Fitting an antibody to a NifB/NifX family protein

How does an antibody grip a surface where greasy side chains, charges and exposed backbone lie side by side? Covering the nonpolar parts is favorable, but each polar group buried along the way needs a partner to replace its water. That was the problem posed by this NifB/NifX family molybdenum-iron cluster-binding protein from Cerasicoccus.

The target sequence: MTITQNIHRLAVPVETNDGLDSKICPHFGKAPFFALVDTDGSNFECLTAESARLTGECAPIQGLTQRGCRILFGQNMGRGALLRAHEAGLLIFHAAGCRTVAEILKVHQDGLSIDLPDSALCDHHEHGHHHGHDHCECEH

The starting antibody Fv: VH: EVQLLESGGGLVQPGGSLRLSCAASGLTSDSYLSTWVRQAPGKGLEWVSGITDRRGSIYYADSVKGRFTISRDNSKNTLYLQMNSLRAEDTAVYYCAKVKYGQNTFDYWGQGTLVTVSS VL: DIQMTQSPSSLSASVGDRVTITCRSSQGFNNLVAWYQQKPEKAPQSLIYANTNLQSGVPSRFSGSGSGTDFTLTISNLQPEDFATYYCQQFDGGLYTFGGGTKVEIK

Co-folded model of the target and the binder:
């Protein structure tokens, strides 16, 4: 078994629905679309952000998980979305060096993906709690 | 313990050729890209080329594209850089380096081998 | 190719000073920056990856910040062992670019 890479389904926030040429949206919570594709480049699907969400979600973490996604690519994710993705067991990578879904696939297949670390959280929670719903990640 | 050792440096005239080698030893299970990085005397670092460990995908900096060829021999755990059409601006210490998995940083380095291109 | 413009090229500071080193990318999006320290006659060592994340064993007086095109390495309590040249570095889809370096000298 010299070249085996388990096929997983990944999700990418995108600006447009242009297949693998879709351009990455830098804001996970504000992306108009999500591109879903297997790591080998097969089974491409593009969802509107509304159709990706479950009722009550700001970011579509559970919706993407229910569609079999195990990998997310992002650049700016709200604290609540990032925490929920970790709680769901998703692998989270940064889209650094990539402009399109096709470039993400190439970088990931080469093993050059960069982990999105917990320190990428940009929540300002000096005191008090946020709203019960994931309001803070949606605002910023 | 990972050890990288470069060899093959020396003095060469402009337009000449030289082949660098990098022998690797030790465990490198968290590395996915083998690279060459150079540093001209008194100057900064410049990434030159890389080859991925899994797929063998090859990347070149524009400054060397068409003149340099990266390759490897897995039976010898050795990385190569074939340098052709050498120019004075290629004078540098050449480091073998490996990119760390997950963080995509250069964390494994050899000692370097000096290449001098001079008439 | 992407260029990383690093400044200053050198600086002198006293032990205990706060020093700031900057890098600017010629490309305005999808930039993650790493920072390296290189001492004379030694290979570089990684300090920070993905803009802000300290490598294991790096003292907390080192910090990284920035986004978009502008990135900063800060040493908030300069120590004698921090005399070195510092480099920023960007990854671009399989390609790597280093900044020109900043030599930090003690007064």
């Amino acid at each position: 078994m010299t070249i085996t890479q388990n096929i997983h389904r990944l999700a990418v926030p995108v600006e447009t629905n242009d297949g693998l040429d879709s351009k990455i949206c830098p804001h996970f919570g504000k992306a108009p679309f999500f591109a879903l594709v297997d790591t080998d480049g097969s089974n491409f699907e593009c969802l509107t952000a509304e159709s990706a969400r479950l009722t009550g979600e700001c970011a579509p973490i559970q919706g993407l998980t229910q569609r079999g996604c195990r990998i997310l690519f992002g650049q700016n994710m709200g604290r609540g979305a990032l925490l929920r993705a970790h709680e769901a067991g998703l692998l989270i990578f940064h889209a650094a060096g990539c402009r399109t879904v096709a470039e993400i696939l190439k970088v990931h297949q080469d093993g050059l993906s960069i982990d999105l670390p917990d320190s990428a959280l940009c929540d300002h929670h000096e005191h008090g709690h946020h709203h019960g719903h994931d309001h803070c990640e949606c605002e910023h | 313990e990972v050890q990288l050792l470069e060899s093959g440096g020396g003095l060469v005239q402009p337009g000449g050729s030289l082949r660098l080698s990098c022998a690797a030893s030790g465990l490198t299970s968290d590395s996915y890209l083998s690279t060459w990085v150079r540093q001209a005397p008194g100057k900064g670092l410049e990434w030159v080329s890389g080859i991925t460990d899994r797929r063998g995908s090859i990347y070149y900096a524009d400054s060397v594209k068409g003149r340099f060829t990266i390759s490897r021999d897995n039976s010898k755990n050795t990385l190569y850089l074939q340098m052709n059409s050498l120019r004075a601006e290629d004078t540098a210490v050449y480091y073998c380096a490996k990119v760390k998995y997950g963080q995509n940083t250069f964390d494994y380095w050899g000692q370097g081998t000096l290449v001098t291109v001079s008439s | 190719d992407i260029q990383m413009t690093q400044s200053p090229s050198s600086l002198s500071a006293s032990v205990g000073d706060r020093v700031t080193i900057t890098c600017r990318s010629s490309q305005g999006f999808n930039n993650l920056v790493a920072w390296y320290q290189q001492k004379p006659e030694k290979a570089p060592q990684s300090l920070i990856y993905a803009n802000t994340n300290l490598q294991s064993g790096v003292p907390s007086r080192f910090s990284g910040s920035g986004s978009g095109t502008d990135f900063t390495l800060t040493i908030s309590n300069l120590q004698p062992e921090d005399f070195a040249t510092y480099y920023c570095q960007q990854f671009d889809g399989g390609l790597y670019t280093f900044g020109g370096g900043t030599k930090v000298e003690i007064k």

Numbering runs sequentially along each chain, and antibody residues are marked heavy or light. Nothing was measured in the lab: structures were computed, and each effect was judged from the predicted interface. A script chose the mutations, applying each round's to the best design so far, the baseline.

The first round, heavy Leu33Gln + heavy Gly102Gln, was predicted to leave the antibody a far poorer binder. Heavy Leu33 had rested against target Leu112, and heavy Gly102 had bonded backbone to backbone with target Asp115. No reliable pose emerged, and either glutamine could have been responsible.

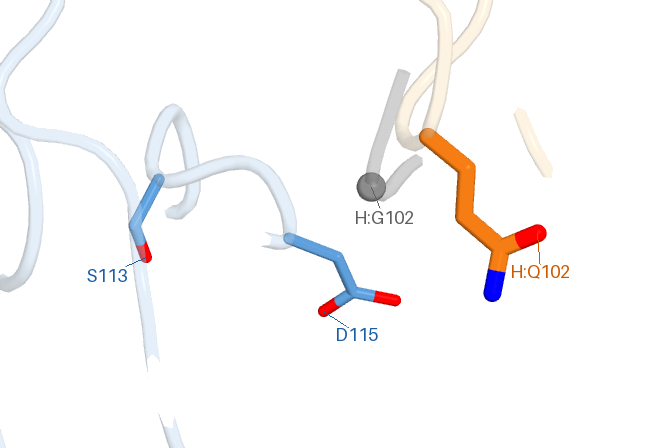
Heavy Gly102Gln near target Ser113 and Asp115, with the old side chain gray, the new one orange and target residues blue. The close-ups each come from a single predicted structure, whose polar contacts are dashed; a bond that most other predictions lack is treated as absent in the text.

Heavy Tyr59Phe also made a much weaker binder in the prediction, with no convincing placement. The tyrosine had hydrogen-bonded to target Lys106 and Asp110. Phenylalanine lacks only the hydroxyl, which suggested that this polar tip was important beside those charges.

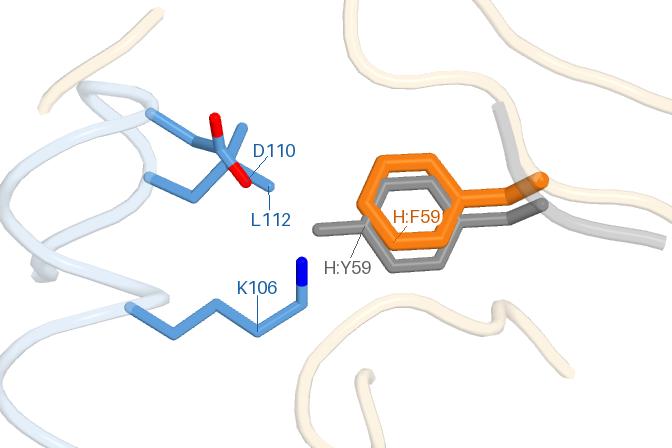
Heavy Tyr59Phe with target Lys106, Asp110 and Leu112.

Introducing heavy Gly102Ile sharply lowered predicted binding and left the pose uncertain. Isoleucine branches right next to the main chain, so it may have hindered the close backbone approach to target Asp115.

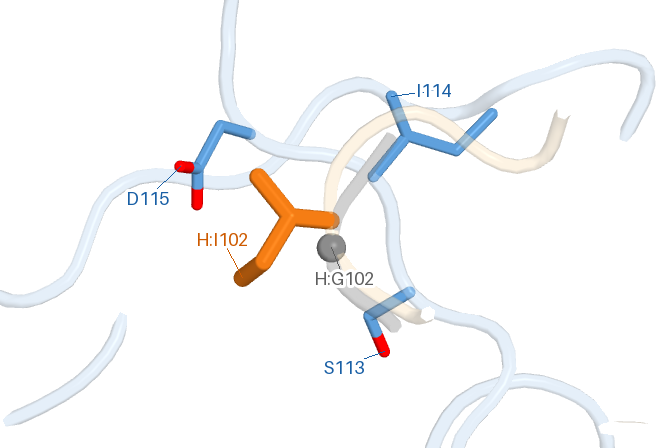
Heavy Gly102Ile beside target Ser113, Ile114 and Asp115.

Heavy Gly102Met was predicted to leave binding about unchanged. Methionine kept the backbone bond and lay against target Phe93 and Asp115, while light Asn53 lost its hydrogen bond to target Ser119. A flexible, unbranched, nonpolar side chain apparently fitted, but the baseline kept glycine.

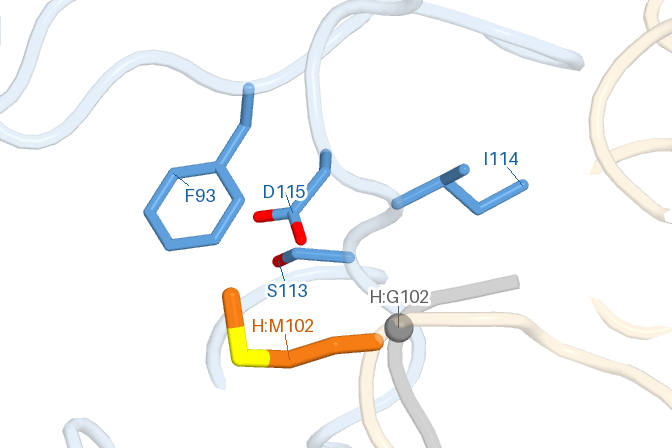
Heavy Gly102Met with target Phe93, Ser113, Ile114 and Asp115.

Heavy Arg55Leu + light Asn30Arg made a far poorer binder in the model. Heavy Arg55 had formed a salt bridge with target Asp110 and a hydrogen bond with Gln109. Light Asn30 had bonded to target Gln75 and the backbone of Gly97 and Cys98. Without a dependable pose, the two changes could not be untangled.

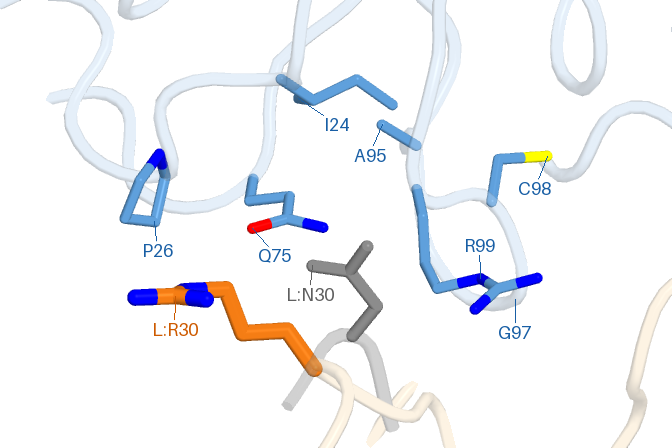
Light Asn30Arg near target Pro26, Gln75, Gly97 and Arg99.

Introducing heavy Tyr32Leu + heavy Asn104Asp cut predicted binding steeply, and no trustworthy complex formed. Heavy Tyr32 had covered target Gly111, while heavy Asn104 had hydrogen-bonded to the backbone of target Leu112 and touched Ile114. Aspartate would bring a charge into those greasy surroundings, though losing the ring may also have hurt.

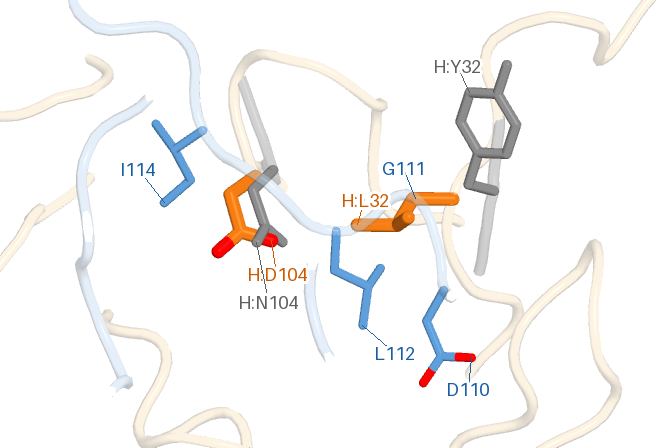
Heavy Tyr32Leu + heavy Asn104Asp laid onto the earlier design's pose, with target Asp110, Gly111, Leu112 and Ile114.

Heavy Arg55Lys + heavy Ser57Ala was predicted to leave a much poorer binder, again without a settled pose. Both original residues had engaged target Asp110. Lysine preserved the charge, but alanine removed the serine's hydroxyl, a plausible cause that this pair could not isolate.

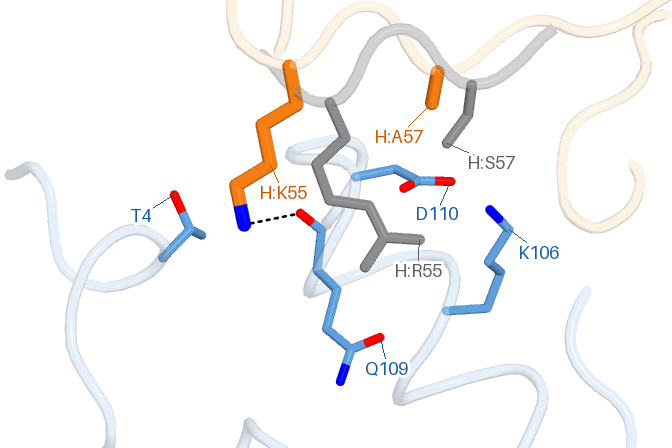
Heavy Arg55Lys + heavy Ser57Ala near target Lys106, Gln109 and Asp110.

Heavy Arg54Asn + light Asn30Tyr made a better predicted binder and became the baseline. Heavy Arg54 had only grazed target Gln5, and its replacement made no lasting contact. Light Tyr30 lay against target Pro26 and Gln75 and hydrogen-bonded to the backbone of Ile24. Rings pack well on proline, making tyrosine the likelier contributor, although it was never tested alone.

Elsewhere, heavy Ser57 gained a hydrogen bond to target Lys106, and heavy Asn104 settled against target Leu112. Heavy Arg55 let go of target Gln109 and Asp110, so its salt bridge seemed dispensable in this design.

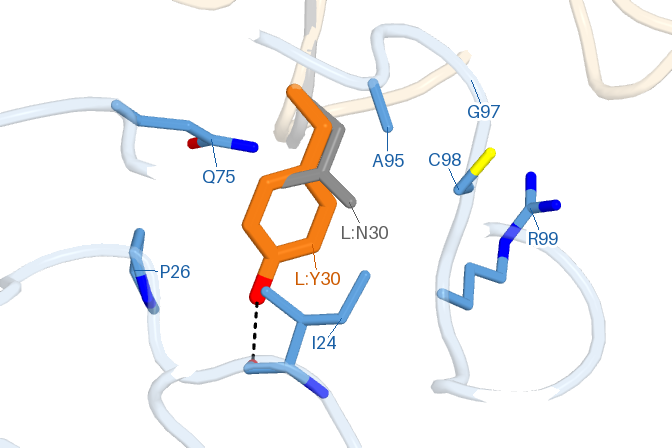
Light Asn30Tyr with target Ile24, Pro26, Gln75 and Gly97.

Introducing heavy Tyr59Asn + heavy Gly102His greatly reduced predicted binding, leaving no credible pose. Asparagine was probably too short to replace the tyrosine's bond to target Asp110, and histidine may have crowded the backbone pairing with Asp115.

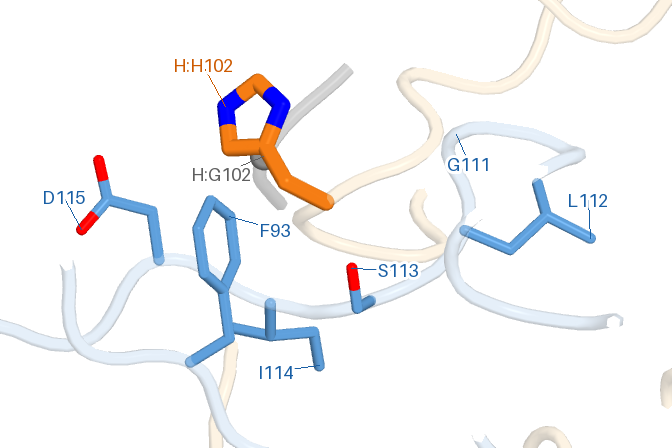
Heavy Gly102His laid onto the earlier design's pose, near target Phe93, Ser113, Ile114 and Asp115.

Heavy Tyr101Glu + light Phe29Asn was predicted to give a better binder, and both mutations were carried forward. Heavy Tyr101 had leaned on target Ile3 and Gly111. Glutamate kept the Gly111 contact and hydrogen-bonded to target Thr2 and Thr4, suitable partners for a carboxylate. Heavy Tyr32 also shifted from target Gly111 to bond with Gln5. Light position 29 had no persistent contact before or after, which pointed to the glutamate without proving it responsible.

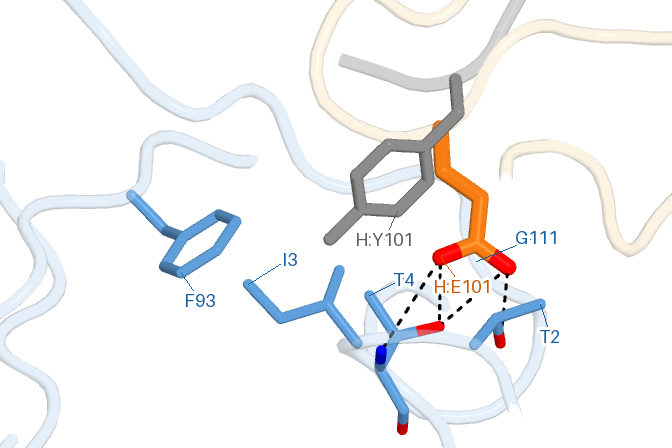
Heavy Tyr101Glu with target Thr2, Ile3, Thr4 and Gly111.

Light Phe91Met made a poorer binder in the prediction. The ring had pressed against target Val107 and Leu112, whereas methionine found no stable contact. Heavy Gly102 gained a backbone bond to target Ser113, and heavy Tyr59 slipped off target Lys106. Being nonpolar was apparently insufficient at light 91 without the ring's shape.

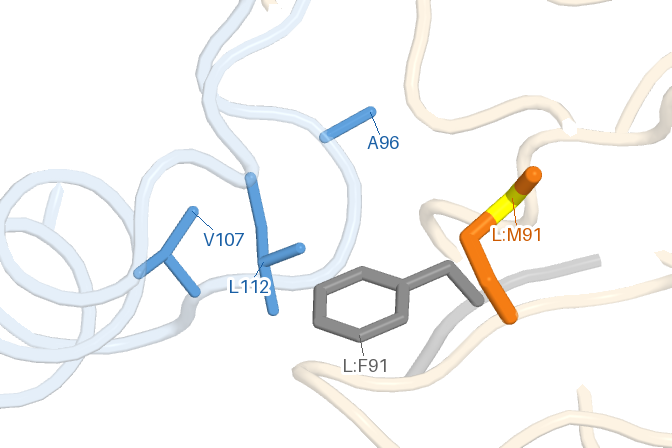
Light Phe91Met near target Ala96, Val107 and Leu112.

Introducing heavy Asn104Val + light Asn31Ile lowered predicted binding. Valine still touched target Leu112 and Ile114 but could not make the asparagine's hydrogen bond to the Leu112 backbone, and light Tyr49 lost contact with target Ile114. Light position 31 had no steady contact either way, so the missing bond was the more likely explanation.

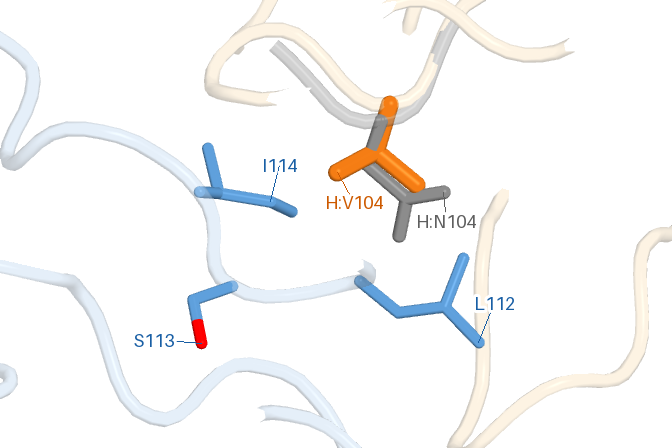
Heavy Asn104Val with target Leu112, Ser113 and Ile114.

Heavy Asn104Gln + light Phe91Tyr was predicted to leave a far poorer binder with no reliable pose. Both original residues had touched target Leu112. The longer amide might have overshot its backbone partner, or the added hydroxyl might have been stranded among nonpolar groups.

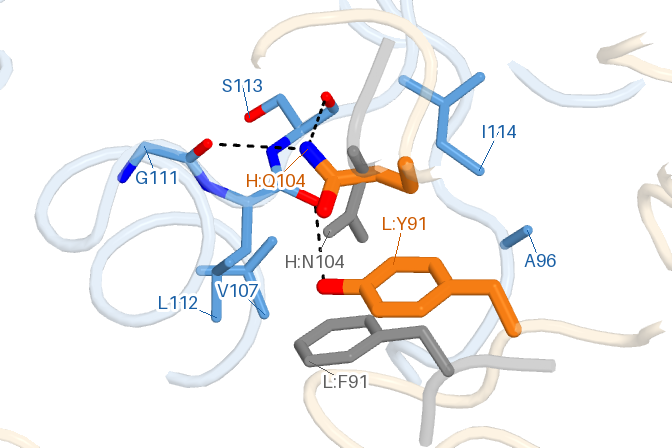
Heavy Asn104Gln + light Phe91Tyr around target Val107, Leu112 and Ile114.

Light Asn53Ile made a roughly equivalent binder in the model and was not kept. It retained contact with target Pro117 and traded a hydrogen bond to Ser119 for packing on Ala120. Heavy Tyr32 lost its bond to target Gln5, and light Tyr30 its contact with target Gln75. The gains and losses seemed to balance.

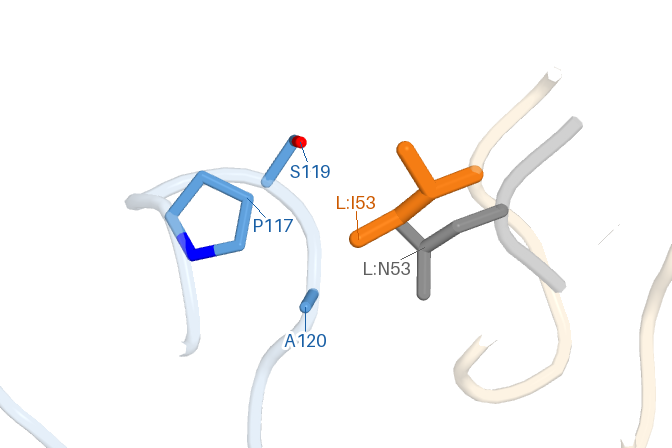
Light Asn53Ile beside target Pro117, Ser119 and Ala120.

Introducing heavy Tyr59Val + heavy Glu101Asp sharply lowered predicted binding, and the pose became uncertain. Valine could not hydrogen-bond to target Asp110, and the shorter acid may have fallen short of target Thr2 and Thr4. Since removing the heavy Tyr59 hydroxyl had been so costly on its own, this said little about aspartate.

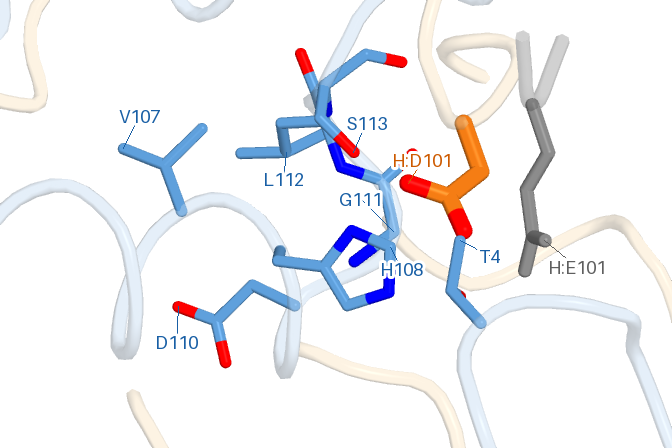
Heavy Glu101Asp laid onto the earlier design's pose, near target Thr4, Asp110, Gly111 and Leu112.

Light Phe91Glu was predicted to leave a much poorer binder, with no convincing placement. Replacing the ring beside target Val107 and Leu112 with a carboxylate probably both removed packing and demanded the burial of a charge.

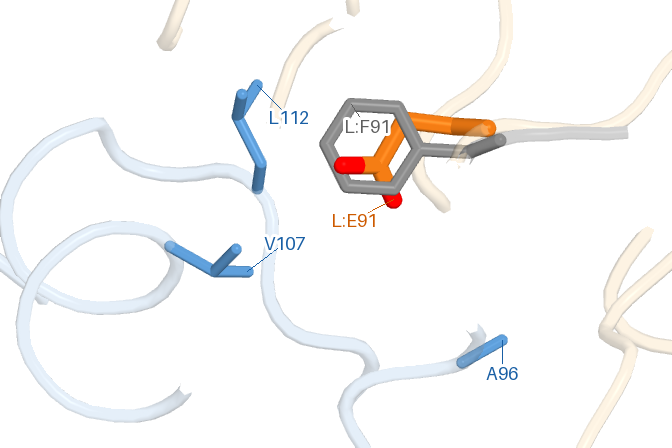
Light Phe91Glu near target Ala96, Val107 and Leu112.

Heavy Leu33Phe made a better predicted binder and was kept. Like leucine, phenylalanine rested on target Leu112, while heavy Tyr59 stopped packing against target Lys106. The broader ring may have fitted more snugly, but the contacts alone did not explain the gain.

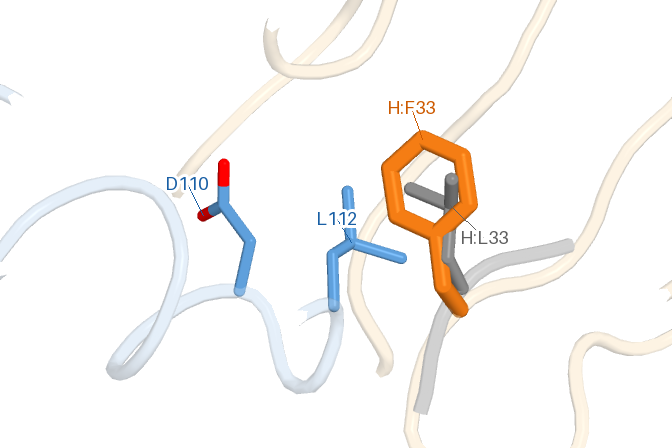
Heavy Leu33Phe with target Asp110 and Leu112.

That design was the best overall, with a confidently modelled interface and much better predicted binding than the start. It carried heavy Leu33Phe + heavy Arg54Asn + heavy Tyr101Glu + light Phe29Asn + light Asn30Tyr.

The final sequence: VH: EVQLLESGGGLVQPGGSLRLSCAASGLTSDSYFSTWVRQAPGKGLEWVSGITDNRGSIYYADSVKGRFTISRDNSKNTLYLQMNSLRAEDTAVYYCAKVKEGQNTFDYWGQGTLVTVSS VL: DIQMTQSPSSLSASVGDRVTITCRSSQGNYNLVAWYQQKPEKAPQSLIYANTNLQSGVPSRFSGSGSGTDFTLTISNLQPEDFATYYCQQFDGGLYTFGGGTKVEIK

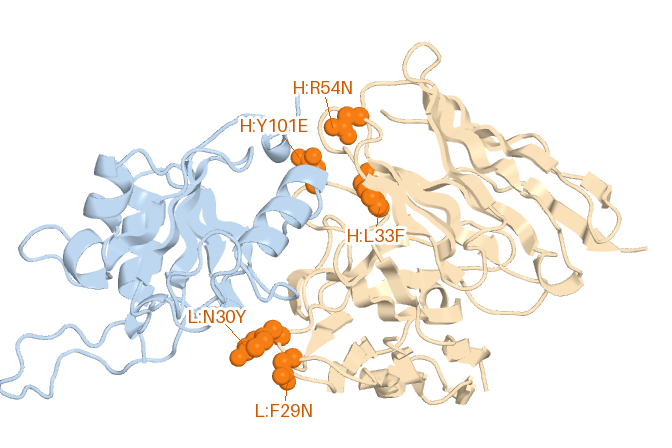
The whole final complex, with the target pale blue, the antibody pale orange and side chains that differ from the start as orange spheres.

For this target, the predictions favored nonpolar cover over Leu112 and Ile114. Heavy Phe33 and heavy Val99 met the former, while light Leu32, light Tyr49 and light Phe91 ended up against the latter. Around that core, they favored well-placed polar groups: hydroxyls at heavy 59 and probably heavy 57 for target Asp110, asparagine at heavy 104 for the target Leu112 backbone, and glycine or methionine at heavy 102 to preserve backbone pairing with target Asp115. At the edges, the favored design placed heavy Glu101 by target Thr2 and Thr4 and light Tyr30 on target Pro26, though each arrived with another mutation.

The clearest things to avoid, according to the predictions, were removing the heavy Tyr59 hydroxyl, putting a branched residue like isoleucine at heavy 102, and replacing the light Phe91 ring with a flexible or charged side chain.